# Mutating a minibinder against a bacterial DUF1731 domain-containing protein

Target sequence: MAIFRFGVVLARDGGALQQMLPPFKLGLGGPIAGGKQGFSWIHIEDLMQAYRFVIEKKLDGIFNLTAPQITDNALFTKELGAALNRPAVMPIPAFGLRLAYGEGATSLTSGQKVLPERLLNEGFEFRYPDLKKAFGDLFR

Starting binder sequence: EEYLEVALIFLLLVALEMAFNKGPGIATVTFDLEEFEEIYEEIKNMSPEELAEYAREYYFYLRRSNQ

The predicted pose of the binder on its target:
């Protein structure tokens, strides 16, 4: 039996990333609530390959399916703005995010930093271990 | 192989349902290969839409069973 814990899944055609894009594409993106909260994420291809890895090797236990780059909101915001070639320096207060996204905003202001220790110890190799590589694929 | 491909697609669909319904944050999926073997014959021939609906119902089943 395997237990998978995963962060924000980054995909080209859906999910949280697509909901974030409009303000960033307009140059209106920026750090949320100071930007120090953790932001655990994984590229959709790495999510699928990690599932395959665990199942094919018949591994048991708890697996964190998150990219190995320790990421906070500030880093995520910076890398997303850079990937879109747009400024991302407009601070977003928590109340503005609640108006746009409701209760989902709470997770954006209080996230955790989760590391894929079990996957790395078992020898899993991430194809997109950092945001530059992930966004390079997602926005090509 | 088809068995593995179906397992991977099913797991992905369940994970996405959890992520979308819980919002951003850490989501948890439990996978038991023996339980999957029991449902594989039902789902292996489903269309993508049918499988997505099945994964949605399976996600809600898992939530109730963990209470």
């Amino acid at each position: 039996m395997a237990i998978f814990r995963f962060g924000v899944v980054l995909a080209r055609d859906g999910g949280a990333l697509q909901q974030m894009l409009p303000p960033f594409k307009l140059g209106l993106g920026g750090p949320i609530a100071g930007g120090k909260q953790g932001f655990s994420w994984i590229h959709i291809e790495d999510l699928m390959q990690a599932y395959r890895f665990v199942i094919e090797k018949k591994l048991d236990g708890i697996f964190n399916l998150t990219a190995p780059q320790i990421t906070d909101n500030a880093l995520f915001t910076k890398e997303l703005g850079a990937a879109l070639n747009r400024p991302a320096v407009m601070p977003i207060p928590a109340f503005g995010l609640r108006l746009a996204y409701g209760e989902g905003a709470t997770s954006l202001t209080s996230g955790q930093k989760v590391l894929p220790e079990r996957l790395l110890n078992e020898g899993f190799e991430f194809r997109y271990p950092d945001l530059k590589k992930a966004f390079g694929d997602l926005f090509r | 192989e088809e068995y593995l491909e179906v397992a991977l697609i099913f797991l992905l669909l369940v994970a996405l349902e959890m992520a979308f319904n819980k919002g951003p944050g850490i989501a948890t999926v439990t996978f038991d290969l023996e339980e999957f073997e029991e449902i594989y014959e039902e789902i292996k021939n489903m269309s993508p839409e049918e499988l997505a609906e099945y994964a949605r119902e399976y996600y809600f089943y898992l939530r109730r069973s963990n209470q």

All structures and binding outcomes described here are computed predictions, not measurements.

## Design 1: L4Y+L8G+L12A

Problem. What happens when three leucines in the binder's first helix become tyrosine, glycine and alanine?

Solution. Predicted affinity decreases, and the binder has no reliable placement. The leucines originally cover target helix residues I44, M48, Y51, R52, I55 and E56. Glycine and alanine probably leave part of that surface bare, and glycine may loosen the binder's helix. The starting sequence remains the working design.

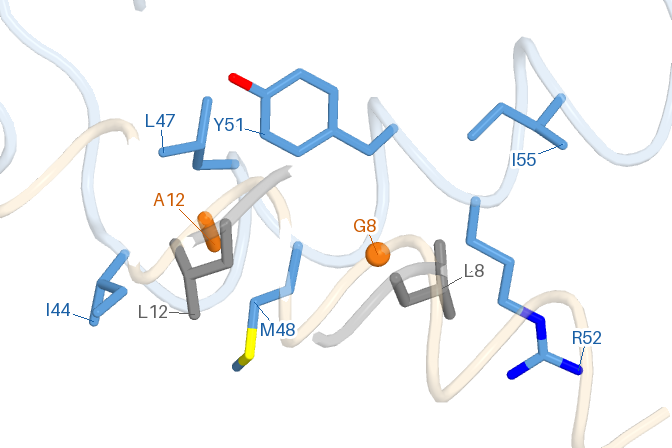
L12A and L8G near target I44, M48 and Y51, with old side chains gray, new ones orange and target residues blue. Dashes in these pictures mark polar contacts in a single prediction; some don't hold up in repeat predictions, and the text doesn't count them.

## Design 2: T28L+V29I+T30Y

Problem. Do larger, more hydrophobic side chains suit the binder's strand?

Solution. The combination is predicted to be damaging and is dropped. Binder V29 pairs its backbone with target F4, while the flanking threonines touch target R5 and M1. The mutations may disturb this pairing, but their modelled pose is too uncertain to tell.

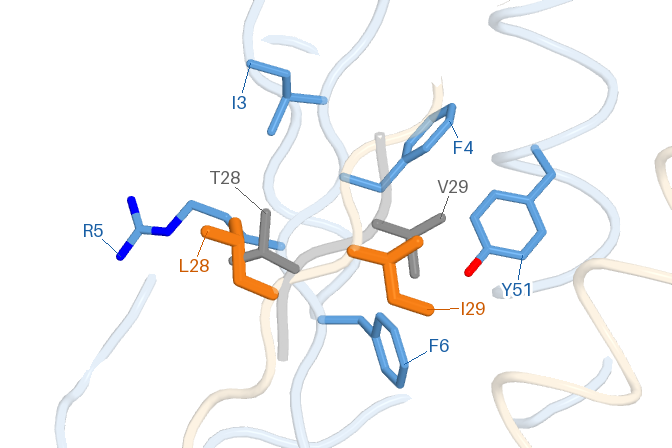
V29I and T28L beside target F4, R5 and F6.

## Design 3: L4V+L11N+F31K

Problem. How does the binder fare with valine and asparagine in its helix and lysine in its strand?

Solution. It is a poorer predicted binder, with no dependable pose, and is set aside. Binder L4 and F31 originally meet target I55, F31 also meets target F4, and L11 lies against target Y51. Shorter or polar replacements plausibly cover this hydrophobic patch less well.

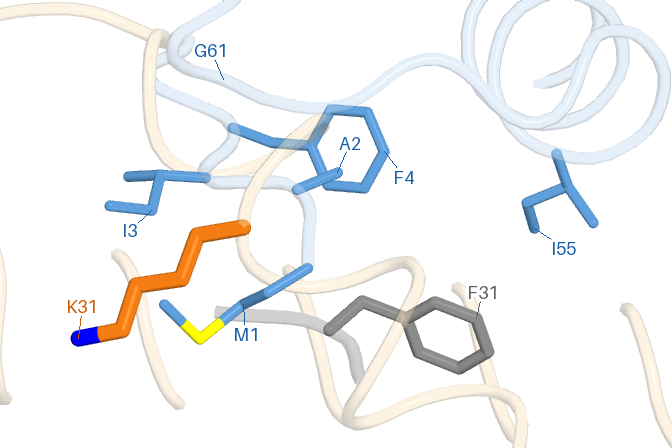
F31K, overlaid on the earlier design's pose, near target A2, F4 and I55.

## Design 4: I9T+L11I+I26F

Problem. What follows from two helix mutations and an aromatic ring in the binder's loop?

Solution. These are expected to reduce affinity and are not kept. Binder I9 only grazes target M48, whereas L11 rests on target Y51 and I26 on target R5 and V114. Altered shapes may spoil those fits, though no trustworthy pose shows how.

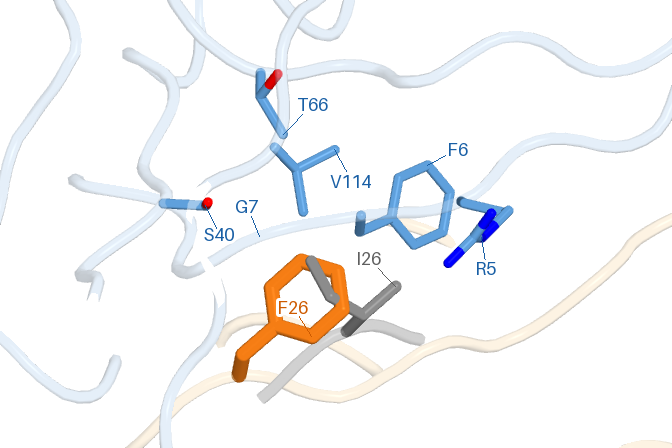
I26F among target R5, F6 and V114.

## Design 5: L8D+I26K+T30Y

Problem. What do new charges in the helix and loop do alongside a strand tyrosine?

Solution. Predicted affinity falls and the binder's position becomes uncertain, so the working design stands. Aspartate seems ill suited to replace binder L8 against target M48 and Y51, despite nearby R52. Lysine at binder position 26 could also repel target R5.

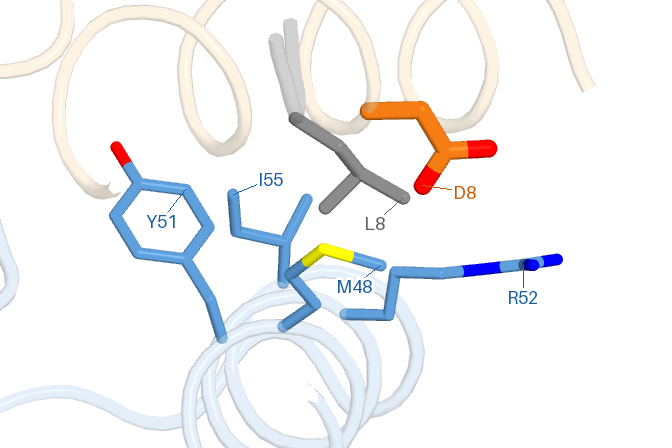
L8D facing target M48, Y51 and R52.

## Design 6: L11V+L12H+I26H

Problem. How do a valine and two histidines compare with the binder's leucines and isoleucine?

Solution. They make a poorer predicted binder and are discarded. Binder L11 contacts target Y51, L12 contacts target I44 and M48, and I26 contacts target R5 and V114. No convincing complex emerges, perhaps because valine is short and histidine comparatively polar.

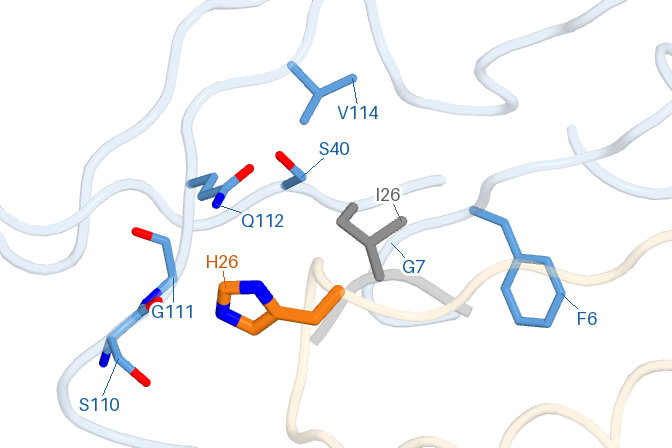
I26H near target F6, S40 and V114.

## Design 7: L12V+F20R+T30R

Problem. What is the effect of shortening helix residue L12 and adding two arginines?

Solution. Affinity is expected to drop, and the starting sequence stays. Valine may fall short of target I44 and M48, while the arginines replace residues touching target G15 and M1. Without a reliable pose, the cause remains open.

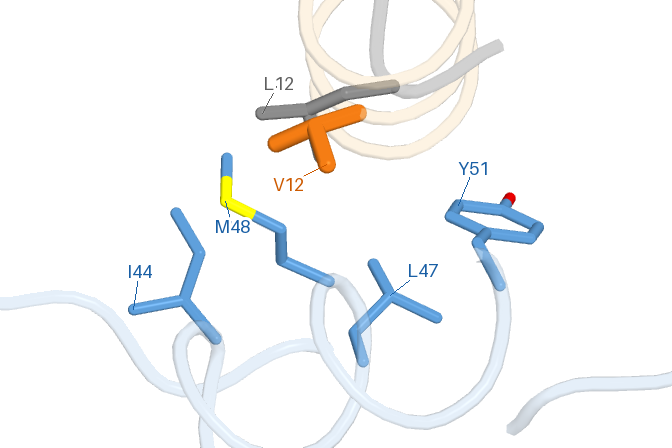
L12V facing target I44, L47 and M48.

## Design 8: A15S+A19D+A27N

Problem. What happens when two helix alanines and a strand alanine become polar?

Solution. Predicted affinity increases greatly, and this becomes the working design. Binder S15 retains the contact with target F6 and adds a hydrogen bond to target Y51. Where A19 had no steady partner, D19 nestles against target V9 and A16 and hydrogen-bonds to their backbone, a natural role for a carboxylate. Binder N27 preserves the backbone pairing with target F6.

Elsewhere, binder L16 gains target I44 and F20 moves from target G15 to Q19, while L8 loses target M48 and T28 loses target R5. The new hydrogen bonds probably help, but no mutation can be credited alone.

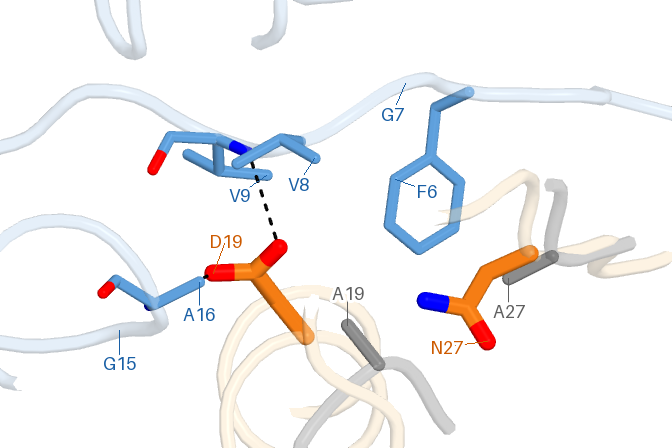
A19D and A27N with target F6, V9 and A16.

## Design 9: L4Y

Problem. How does tyrosine alone fare near the start of the binder's helix?

Solution. It is predicted to be damaging, so L4 stays. Leucine touches target I55 and E56, but tyrosine keeps only I55, and binder E5 now lies close to target E56. Lost packing and repulsion between the glutamates are plausible causes.

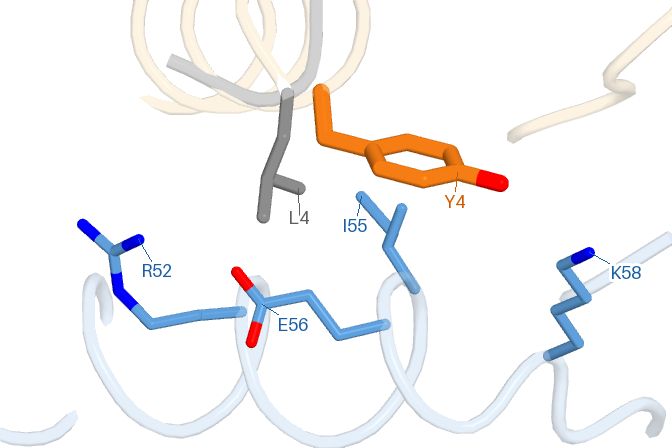
L4Y beside target R52, I55 and E56.

## Design 10: S15A+F31M+D32E

Problem. What if binder position 15 reverts to alanine while the strand's end changes?

Solution. Predicted affinity decreases sharply, leaving no credible pose, and nothing is retained. Alanine cannot make the serine's hydrogen bond to target Y51, and methionine removes the ring lying against target F4 and I55. Either loss could matter, as could lengthening binder D32 beside target M1.

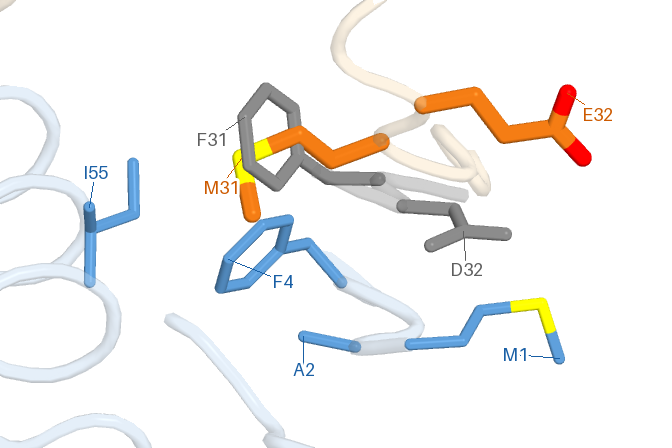
F31M and D32E near target M1, F4 and I55.

## Design 11: D19Q+F31L+D32T

Problem. How does the binder respond to neutralizing two aspartates and placing leucine in its strand?

Solution. It becomes a far poorer predicted binder of uncertain placement, and the working design is unchanged. Glutamine is longer than aspartate and uncharged, so it may fit the backbone of target V9 and A16 less well. Binder F31 also loses its ring again, confounding the interpretation.

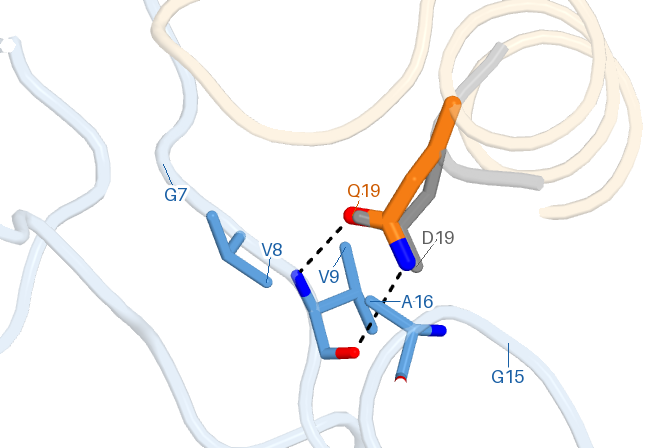
D19Q beside target V9, G15 and A16.

## Design 12: L8N+L11A+N27D

Problem. What comes of replacing two helix leucines and making the strand more acidic?

Solution. The set is expected to reduce affinity greatly and is rejected. Binder L8 and L11 both lean on target Y51, with L8 also reaching target R52. Asparagine and alanine probably strip away hydrophobic cover, although the new contacts cannot be modelled reliably.

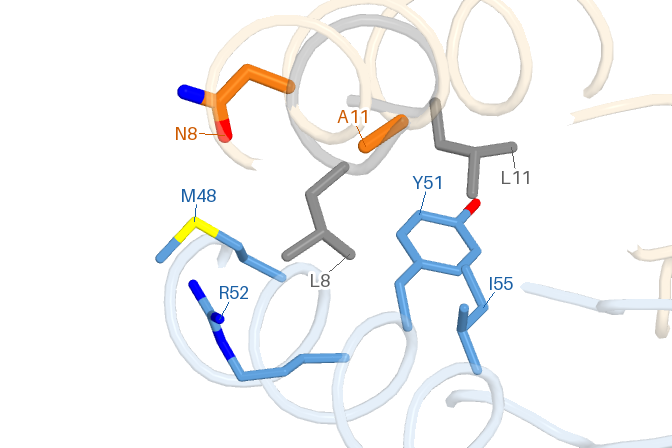
L8N and L11A, overlaid on the earlier design's pose, near target Y51 and R52.

## Design 13: M18W+P24Y+D32I

Problem. Does extra bulk suit the binder's helix and loops?

Solution. Here it is predicted to be severely damaging and is not adopted. Binder M18, P24 and D32 touch target F6, L108 and M1, respectively. The mutant finds no clear pose; large rings may crowd the interface, and losing proline may slacken the loop.

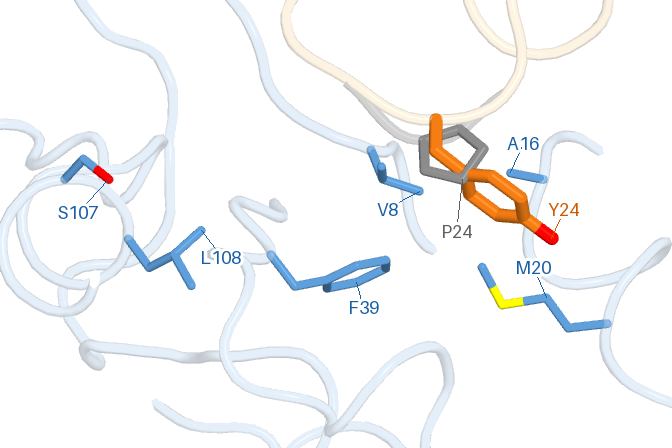
P24Y near target F39, S107 and L108.

## Design 14: L4R+L11K+I26M

Problem. What do two positive helix residues and a loop methionine do?

Solution. Predicted affinity drops steeply, with no settled pose, so the working design holds. Arginine might in principle pair with target E56, but the leucines being replaced cover target I55 and Y51. Burying charges there is probably costly. The methionine's effect cannot be separated.

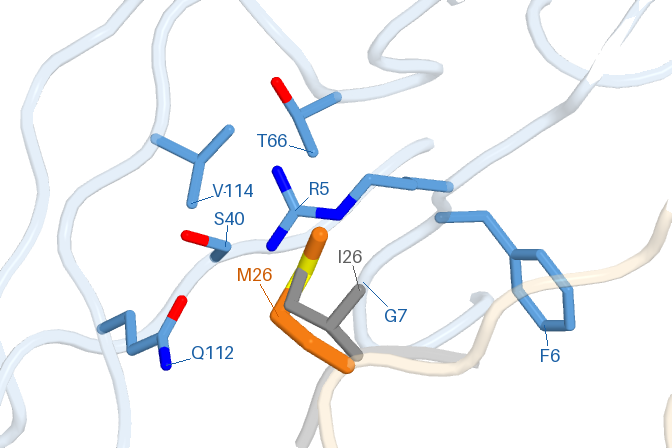
I26M among target R5, T66 and V114.

## Design 15: L12W+N27D+T30I

Problem. How does a helix tryptophan fare with aspartate and isoleucine in the strand?

Solution. This is a much poorer predicted binder and goes no further. Binder W12 touches target I44 and M48 where leucine touched L47. Binder D27 still pairs with target F6, and I30 still meets target M1. However, binder L16 loses target V9, and V29 loses its packing against target F4 and Y51. Tryptophan may wedge the surfaces apart, though the new charge could also contribute.

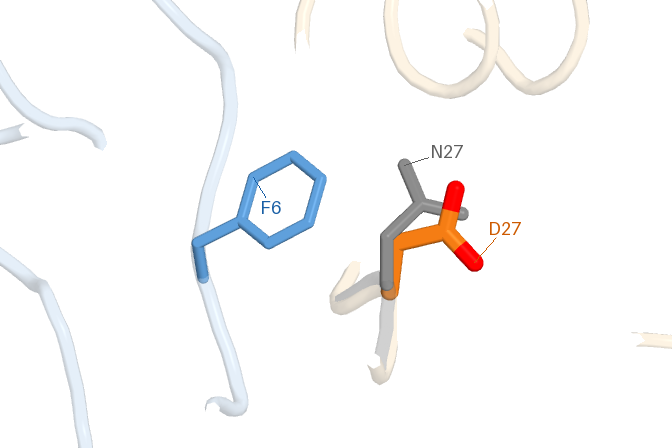
N27D beside target F6.

## Design 16: V29L

Problem. What happens when the binder's strand valine alone becomes leucine?

Solution. The mutation is predicted to be advantageous and joins the working design. The backbone hydrogen bond to target F4 persists, yet valine's packing against target F4, F6 and Y51 is not seen for leucine. The contacts therefore do not explain the gain.

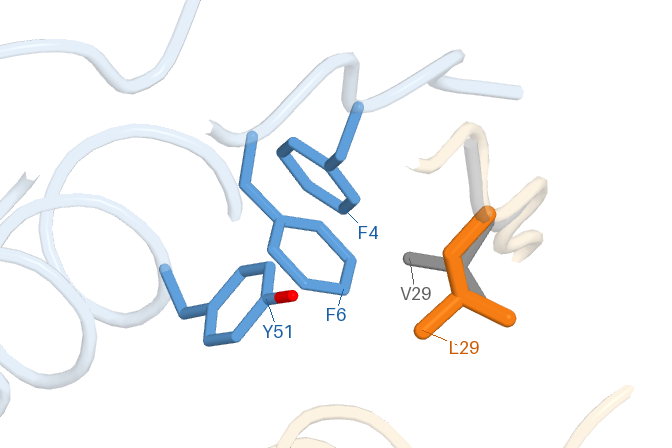
V29L with target F4, F6 and Y51.

## Design 17: L16E+F31M+L33A

Problem. What results from glutamate in the first helix, methionine in the strand and alanine in the second helix?

Solution. Predicted affinity decreases markedly, and none is carried forward. Binder L16 sits against target V9 and I44, an unpromising place for a charge. The F31 ring is also removed, while L33 only brushes target I55. Lost hydrophobic packing may explain why no firm pose emerges.

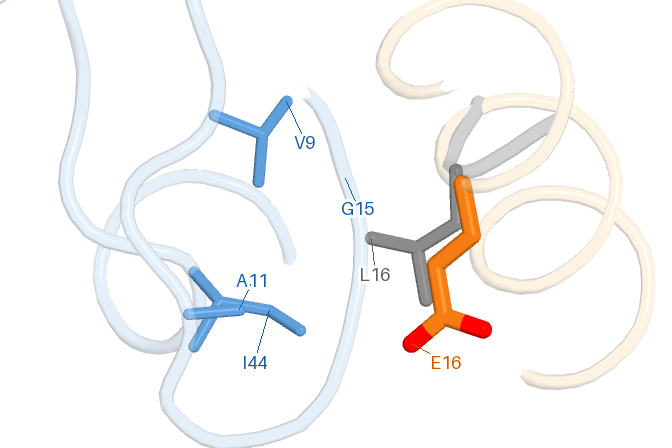
L16E, overlaid on the earlier design's pose, near target V9 and I44.

## Design 18: E1Q+E2D+Y3F

Problem. Do conservative mutations at the binder's amino terminus change anything?

Solution. They are expected to enhance affinity, and all three enter the working design. None of these positions touches the target consistently, before or after, so the contacts offer no explanation.

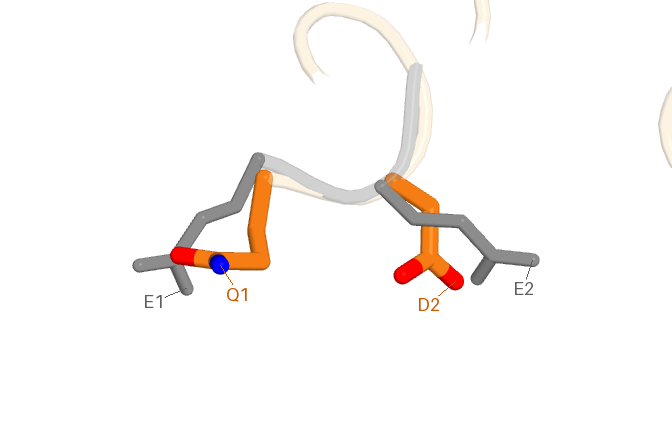
E1Q and E2D, with no target residue close enough to draw.

## Design 19: F20E+G25E+I26M

Problem. How do two glutamates and a methionine fare where the binder's helix runs into the loop?

Solution. They are predicted to be tolerated, leaving affinity about level, and the working design is retained. Binder E20 keeps the contact with target G15 and the backbone hydrogen bond to Q19, trading packing against Q19 for a hydrogen bond to the G15 backbone. Binder E25 merely skims target S107. Binder M26 adds target F6, S40 and T66 to isoleucine's partners, while D19 loses target G15. Extra contacts need not raise predicted affinity.

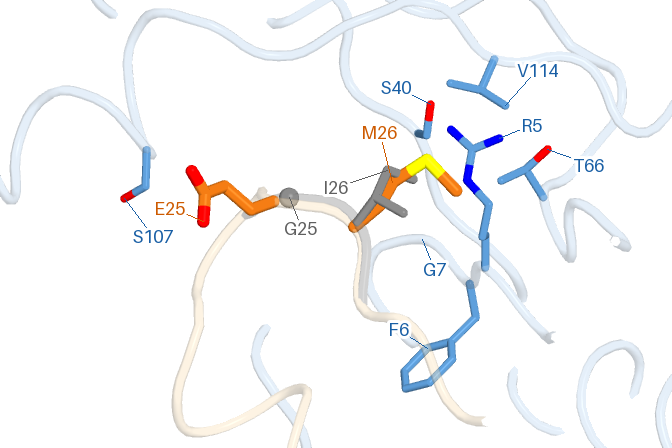
I26M and G25E near target R5, S40, T66, S107 and V114.

## The final design: E1Q+E2D+Y3F+A15S+A19D+A27N+V29L

Design 18 is the best overall, a far better predicted binder than the start, with a confidently modelled interface.

Final binder sequence: QDFLEVALIFLLLVSLEMDFNKGPGINTLTFDLEEFEEIYEEIKNMSPEELAEYAREYYFYLRRSNQ

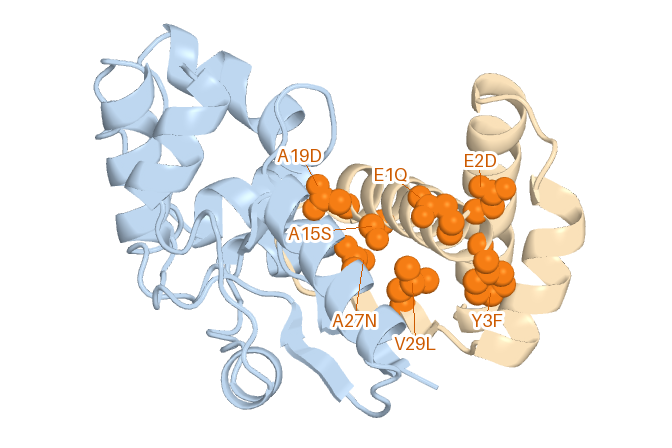
The final complex, with the target pale blue, the binder pale orange and side chains that differ from the start as orange spheres.

## What this target wants from a binder

The predictions favor a helix whose leucines, binder L4, L8, L11, L12 and L16, cover target V9, I44, L47, M48, Y51 and I55. Beside them, they favor short polar side chains with hydrogen-bond partners: binder S15 for target Y51, and binder D19 for the backbone of target V9 and A16.

They also favor a strand in which binder N27, L29 and F31 pair with the backbone of target F6, F4 and A2. Leucine is preferred to valine at 29, and every design lacking the F31 ring fares worse, though always alongside other mutations. Binder P24 and I26 supply loop packing, and positions 20, 25 and 26 accept some variation.

The predictions argue against tyrosine at binder position 4. Less certainly, since those mutations come in groups, they also disfavor shrinking or charging the helix leucines and placing large rings at positions 12, 18 and 24.